# Reading the interface of a minibinder for an SCP2 domain

The starting design is a helical minibinder of 70 residues, set against an SCP2 sterol-binding domain-containing protein from a Candidatus Helarchaeota archaeon.

Starting design: MMTEAEAFRKSRAAQELFLPFTEEAFEAHDNGGNPASRERLEEILNSPEYKAAEAELEAVSREIRAQFLQ

Target: MDEIKGLVDRIYTDSNLKAEVASWIDKYDGKIIEFQIGESSISVILTKERWKLIEDSYPSPDVTFISSKEVFTDLIKGSLKISQGLKGEKLQVYGNFHDLKEFFEIIKKGR

Folding the sequences together gives this model.
Amino acid sequence: MDEIKGLVDRIYTDSNLKAEVASWIDKYDGKIIEFQIGESSISVILTKERWKLIEDSYPSPDVTFISSKEVFTDLIKGSLKISQGLKGEKLQVYGNFHDLKEFFEIIKKGR
Amino acid sequence: MMTEAEAFRKSRAAQELFLPFTEEAFEAHDNGGNPASRERLEEILNSPEYKAAEAELEAVSREIRAQFLQ
């Protein structure tokens, strides 16, 4: 999905965002974030050695995020909060709250 | 050796351990200007049930990644 691909590109090119991701994953062996947005599945694999995007699901994500493309866009822009989307049944989230929170805080800084 | 289908099933089952907490955790986080909400979030994240979910997901992920993420 273009929005997620654009985010990964910004993190790679913006030294401040790159440093924030590096700090987040430093105490872990890496983080895997899965997105199922509309009909697309995307996995973002963040390790100290490399960051890569796979246009498919990957077993063992730390967090899985499921929504329509329209809902995801609203979340990225900040016009919809994750709590509001969950209450309205507009999105589903699986996995560790810490990892989703950290990812979205980085998204907010990259706006 | 796990099949790929088994790995996906085990991974999802471990992720689902967080479902009882997810909506309340995000609601408390989004209301973080309120001291009671901040306190409730800490209570959730430090609960034995939440810690057990974290340990299980870490264990399942380590097993799967050792086989599939070479």

The binder's first helix runs from the target's Pro59 loop, past its Tyr94, to its Ser83 and Phe97. The second helix also touches the target's Phe97, and the third returns past the target's Asn96 to the Pro59 loop. Below, residues are the binder's unless assigned to the target. Every structure and outcome here is computed, and none is measured.

## Design 1

Do M1G, Q15R and A25L compromise predicted binding relative to the starting design? No, they improve it and become part of the running best.

Arg15 keeps glutamine's hydrogen bonds to the target's Thr64 and Gly95, and trades one to the Pro61 backbone for packing against Pro61 and Asp62. Leu25 offers the target's Phe97 a larger nonpolar partner than alanine, while position 1 stays out of contact. Added packing may help, though no edit is isolated.

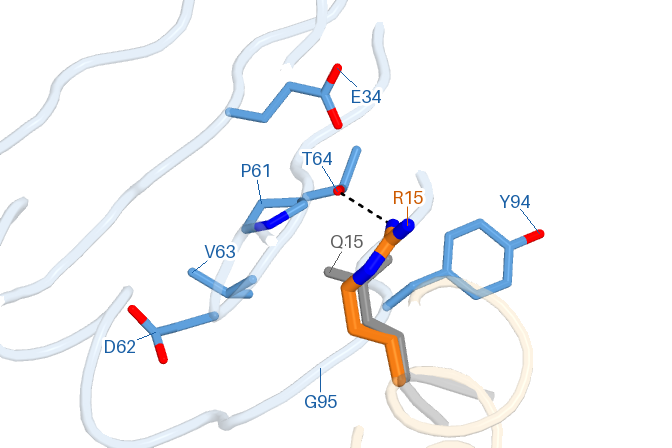
Q15R beside target Pro61, Asp62, Thr64, Tyr94 and Gly95, with the old side chain gray, the new one orange and target residues blue. Throughout, dashed lines are the polar contacts of just the one model drawn; only those that persist from model to model count as bonds in the text.

## Design 2

Where is a design with A7M, D30Q and L45I predicted to land relative to the running best? Below it.

Asp30 packs against the target's Lys81 and Ser83 and hydrogen-bonds to both the backbone and side chain of that serine. Neutral Gln30 keeps only the side-chain bond, a plausible cost. Met7 still only grazes the target's Pro59, and Ile45 gives up a faint contact with its Phe97.

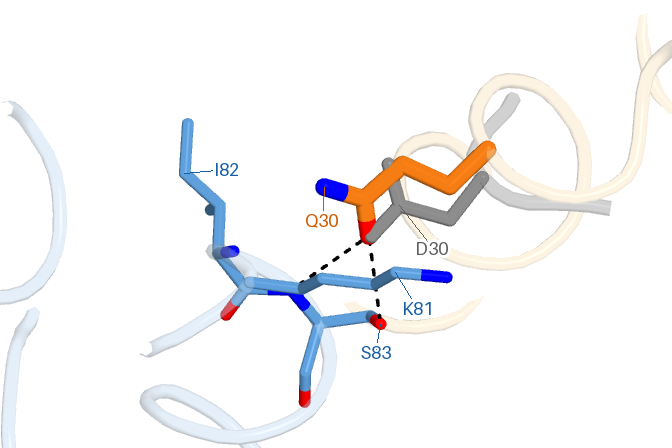
D30Q beside target Lys81, Ile82 and Ser83.

## Design 3

If the binder carried F18A and S61H, would its predicted binding strengthen? No, it would weaken sharply.

Phe18 covers the target's Gly95 and Asn96, whereas alanine hardly reaches Gly95, and nearby Arg15 loses its hold on that glycine too. His61 adds packing on the target's Ser60 and Asp62. Removing the ring probably leaves a gap, although the histidine could also be unfavorable.

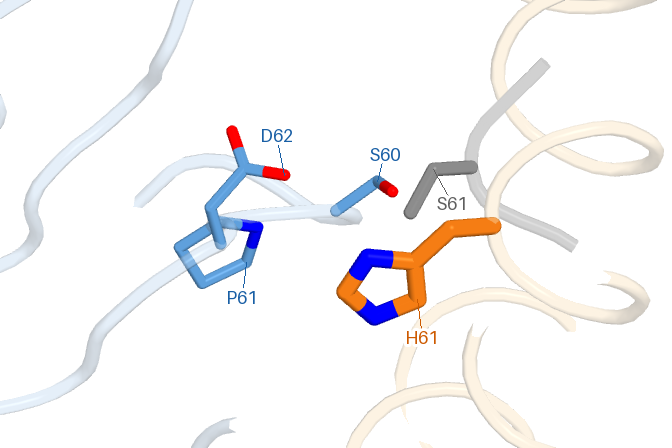
S61H beside target Ser60, Pro61 and Asp62.

## Design 4

Would one expect R12E, E23K and L41F to weaken binding? Yes, weaker binding is predicted.

Arg12 packs on and hydrogen-bonds to the target's Tyr94, which the shorter glutamate only brushes. Lys23 shifts from the target's Lys87 to Leu86, and Glu27 loses its salt bridge to Lys87, perhaps because a positive charge now sits nearby. Phe41 meets the target's Phe97 just as leucine does.

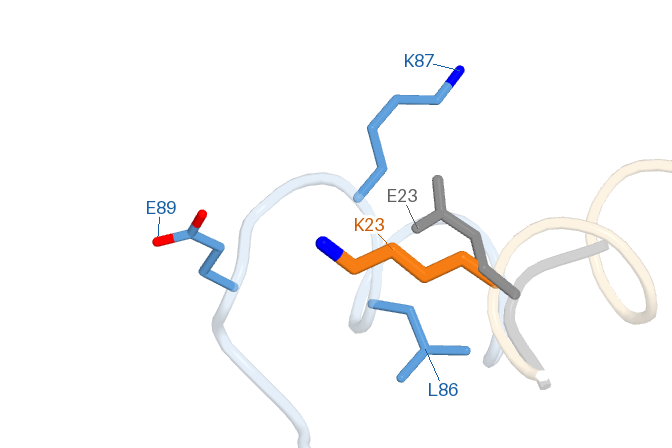
E23K beside target Leu86, Lys87 and Glu89.

## Design 5

Do F8L, D30Y and L69M compromise modelled binding? Yes, they do.

Tyr30 abandons aspartate's hydrogen bonds to the target's Ser83 and makes only glancing contacts, suggesting that a bulky ring suits this polar spot poorly. Of the target's Ser57, Tyr58 and Pro59, all touched by Phe8, Leu8 retains only the proline. Met69 gains packing on the target's Ile32 but drops a backbone hydrogen bond to its Tyr58.

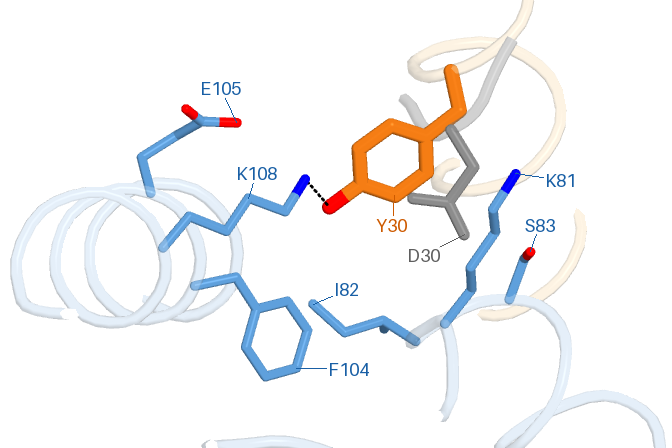
D30Y beside target Lys81, Ile82, Ser83 and Phe104.

## Design 6

Where does the prediction place a design with R15L and T22N? On par with the running best, which stays unchanged.

Leu15 still packs on the target's Pro61 and Tyr94 but loses the hydrogen bonds to Thr64 and Gly95. Asn22 keeps threonine's packing on the target's Val93 and adds a bond to its backbone. The loss and gain may cancel, or position 15 may depend mainly on packing.

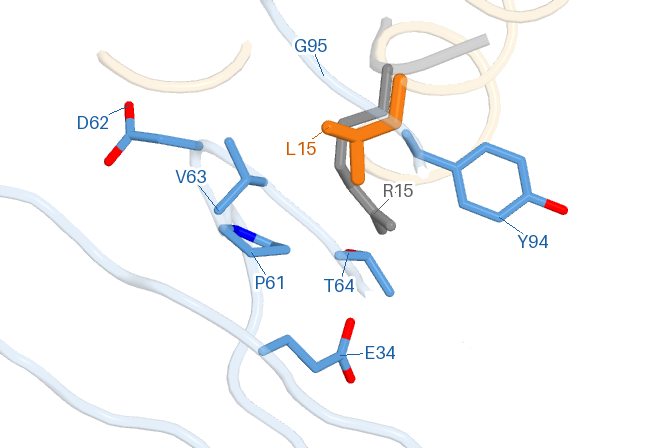
R15L beside target Pro61, Thr64, Tyr94 and Gly95.

## Design 7

Would Y50E and F68H strengthen predicted binding? No, this design fares far worse.

It has no reliably modelled placement on the target, so its new contacts cannot be read. In the running best, Tyr50 hydrogen-bonds to the target's Asn96 and Phe97 backbone, while Phe68 only skims its Tyr58. Tyr50 is the likelier loss, since glutamate is shorter and cannot donate the same bonds.

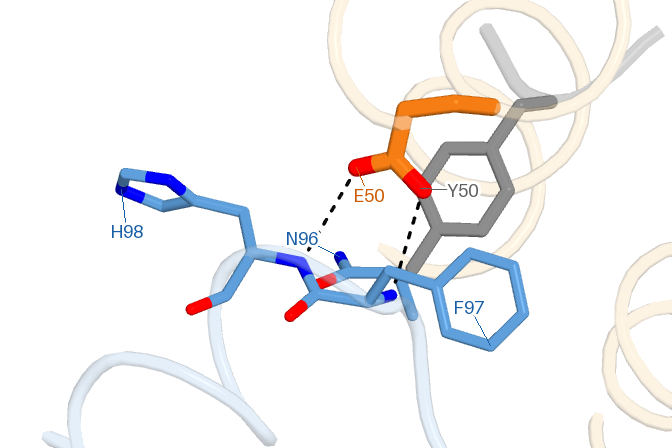
Y50E beside target Asn96, Phe97 and His98.

## Design 8

Should one anticipate poorer binding with A7D and L25I? Yes, much poorer binding is predicted.

The contacts do little to explain it. Asp7, like alanine, is barely within reach of the target's Pro59, and Ile25 still packs on its Phe97. Aspartate and beta-branched isoleucine both favor helices less than the residues they replace, so an unsettled first helix is one possibility.

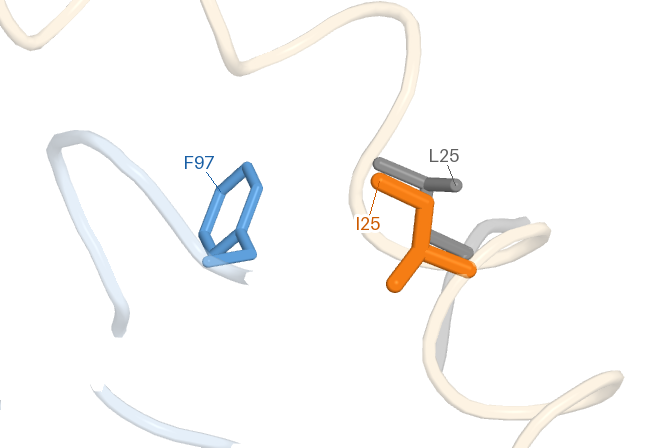
L25I beside target Phe97.

## Design 9

Do S11N, D30A and E54F set predicted binding back? Yes, by a wide margin.

Each edit removes hydrogen bonding to the target: Ser11 to the Pro59 backbone, Asp30 to Ser83, and Glu54 to Asn96. Asn11 and Phe54 merely pack against those partners, and Ala30 scarcely reaches its own. Arg12 and Arg15 lose contacts as well. Packing seems a poor substitute for these polar links.

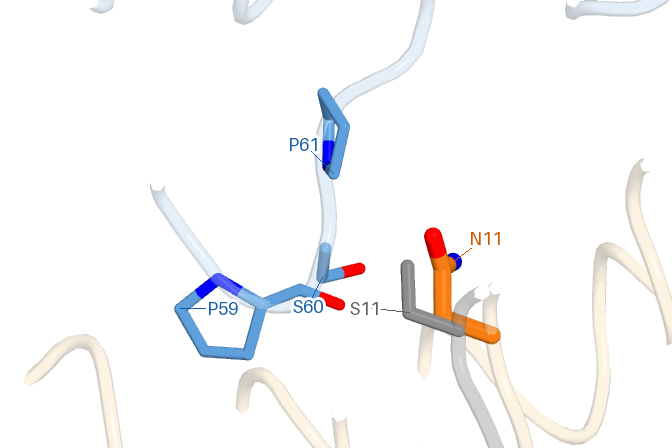
S11N beside target Pro59, Ser60 and Pro61.

## Design 10

Where is a design with L25F and R65A expected to land? Far below the running best.

Arg65 forms a salt bridge with the target's Asp62, hydrogen-bonds to its Ser60 and Gly30, and packs on its Ile32. Alanine does none of this, which probably loosens the third helix's grip. Phe25 stays on the target's Phe97, but other contacts there rearrange, so crowding may contribute.

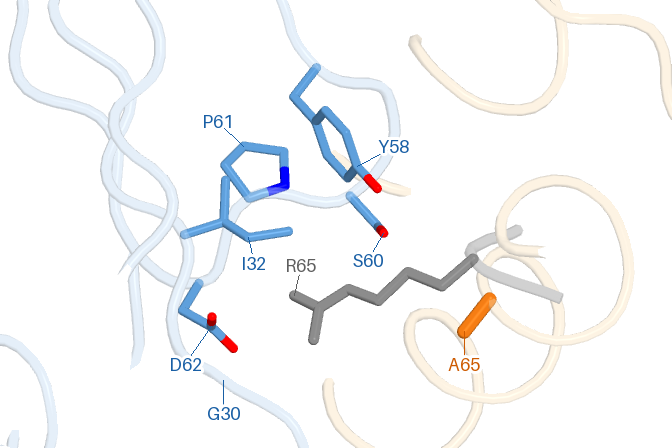
R65A beside target Gly30, Ile32, Ser60 and Asp62.

## Design 11

If the binder carried E23L and A53V, would its modelled binding get stronger? Yes, and both edits join the running best.

Glu23 rests against the target's Lys87, while Leu23 turns to its Leu86, a natural hydrophobic match. Lysine reaches the same leucine in design 4, but brings a charge along. Position 53 stays off the target, so any effect of valine is presumably indirect. Arg15 also gains a salt bridge to the target's Glu34.

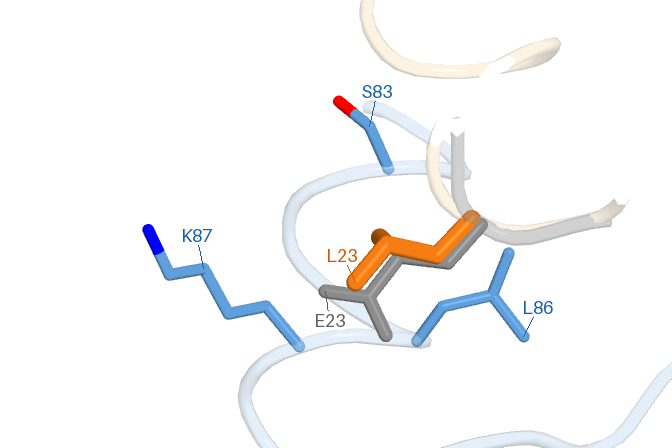
E23L beside target Ser83, Leu86 and Lys87.

## Design 12

Would one expect F8I and Y50T to bind less well than the running best? Yes, the predicted drop is large.

Threonine makes no lasting contact, forfeiting tyrosine's hydrogen bonds to the target's Asn96 and Phe97. A hydroxyl apparently needs the ring's reach to be useful here. Ile8 keeps the target's Pro59 but leaves its Ser57 and Tyr58, and Arg15 loses its new salt bridge.

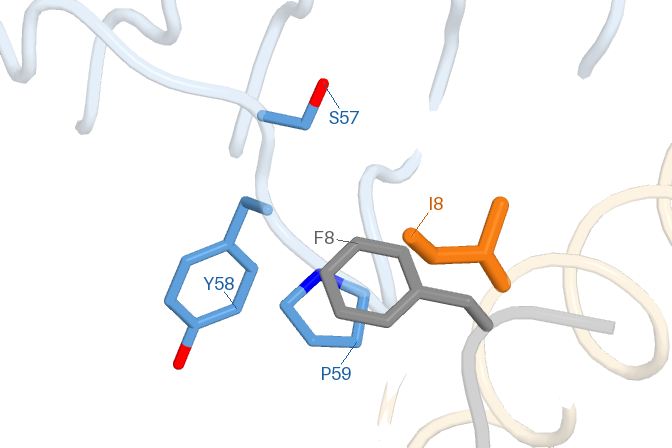
F8I beside target Ser57, Tyr58 and Pro59.

## Design 13

Do Y50R and L57A compromise computed binding? Yes, severely.

Arginine is long but flexible, and it only brushes the target's Asn96, reproducing neither of tyrosine's bonds. Ala57 loses leucine's packing on the target's Asp62. Glutamate, threonine and arginine at position 50 all accompany large drops, which implicates the loss of tyrosine, although each comes with a second edit.

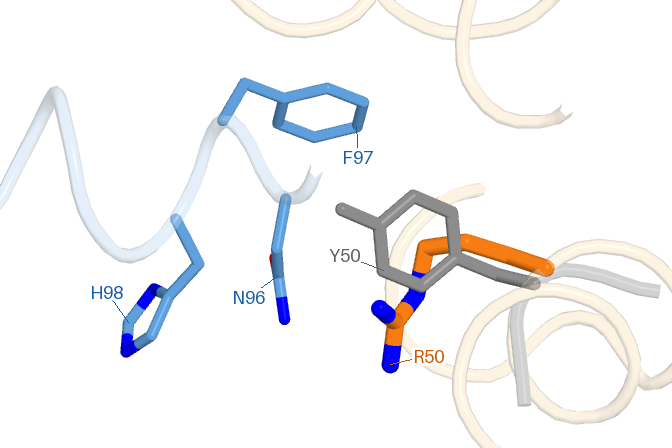
Y50R beside target Asn96, Phe97 and His98.

## Design 14

Where do L25A and E58D place the binder in the prediction? About level with the running best, so neither is kept.

Ala25 still packs on the target's Phe97, hinting that leucine's extra bulk is dispensable. Asp58 preserves glutamate's hydrogen bond to the target's Tyr28 and adds packing there, but lies near the target's likewise negative Asp62. These effects may offset each other.

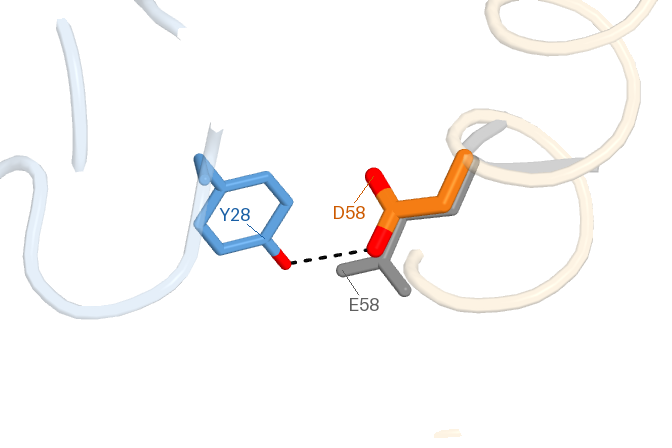
E58D beside target Tyr28.

## Design 15

Would E27W and E54A give stronger predicted binding? No, it would become much weaker.

Glu27 packs on the target's Ser83, whereas tryptophan only skims Ser83 and Lys87 and has no charge to complement the lysine. Ala54 cannot make glutamate's hydrogen bond to the target's Asn96. That bond also disappears in design 9, suggesting it matters, though neither design isolates it.

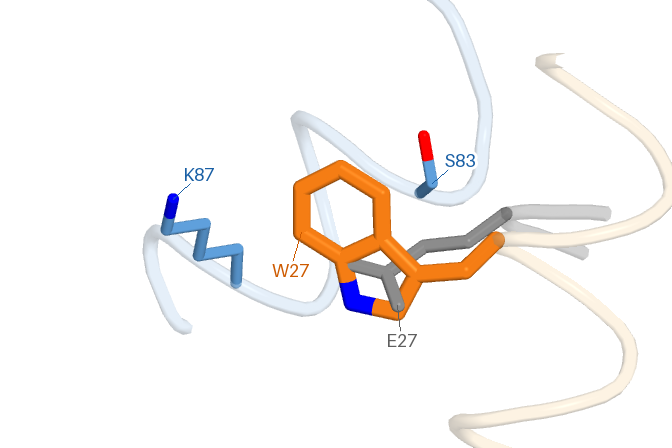
E27W beside target Ser83 and Lys87.

## Design 16

Should one anticipate weaker binding with F8I and D30E? No, better binding is predicted, and both edits are kept.

Glu30 retains aspartate's contacts with the target's Lys81 and Ser83 and adds a hydrogen bond to its Ile82 backbone. Glutamine has similar length yet accompanies a decline in design 2, so charge and reach together are probably what suit this site. Ile8 again packs only on the target's Pro59. Its tolerance here points toward Y50T as the main problem in design 12.

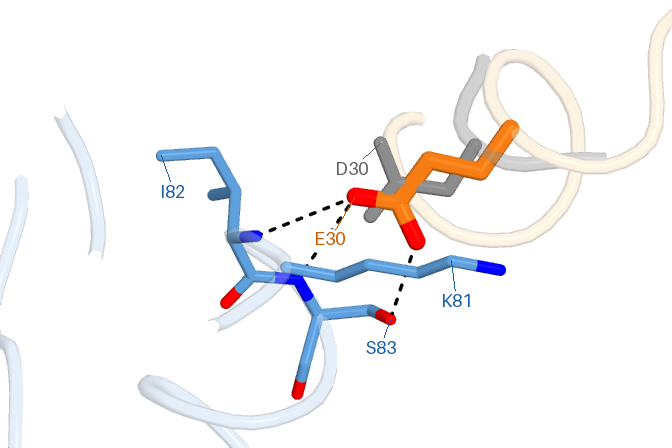
D30E beside target Lys81, Ile82 and Ser83.

## The final design

Design 16 is the best overall, with a confidently modelled interface and predicted binding far better than at the start. It carries M1G, F8I, Q15R, E23L, A25L, D30E and A53V.

Final sequence: GMTEAEAIRKSRAARELFLPFTLELFEAHENGGNPASRERLEEILNSPEYKAVEAELEAVSREIRAQFLQ

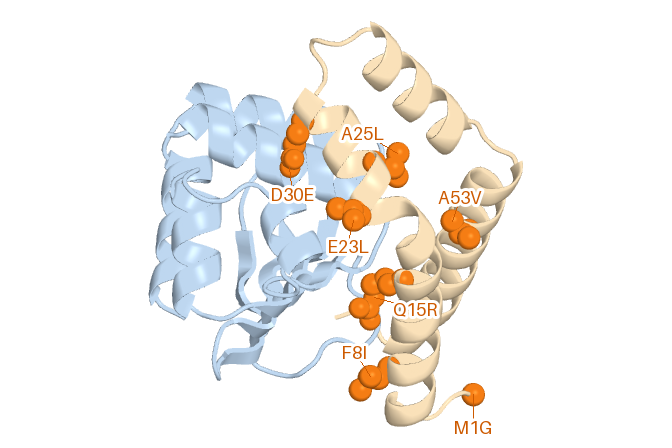
The final complex, with the target pale blue, the binder pale orange and side chains that differ from the start as orange spheres.

## What this target wants

The predictions favor a nonpolar face on the first helix, with Phe18 over the target's Gly95 and Asn96, Leu23 against its Leu86, and the unvaried Phe26 among its Ile82, Phe97 and Leu100. Alanine or leucine serves at position 25, and isoleucine is enough at position 8. Arg12 and Arg15 lie along the target's Tyr94, though leucine at 15 is tolerated alongside Asn22.

Around this face, the predictions favor well-placed polar groups: an acid at position 30, preferably glutamate, for the target's Ile82 and Ser83, Glu27 near its Lys87, Tyr50 and Glu54 at its Asn96, Arg65 at its Asp62, and Ser11 at its Pro59 backbone.

They disfavor replacing Tyr50, shrinking Phe18 or Arg65, removing the charge at position 30, putting lysine at 23, and trading hydrogen bonds for bulk. Because edits always come in groups, the best-supported preferences are those that recur across designs, at positions 30, 50 and 54.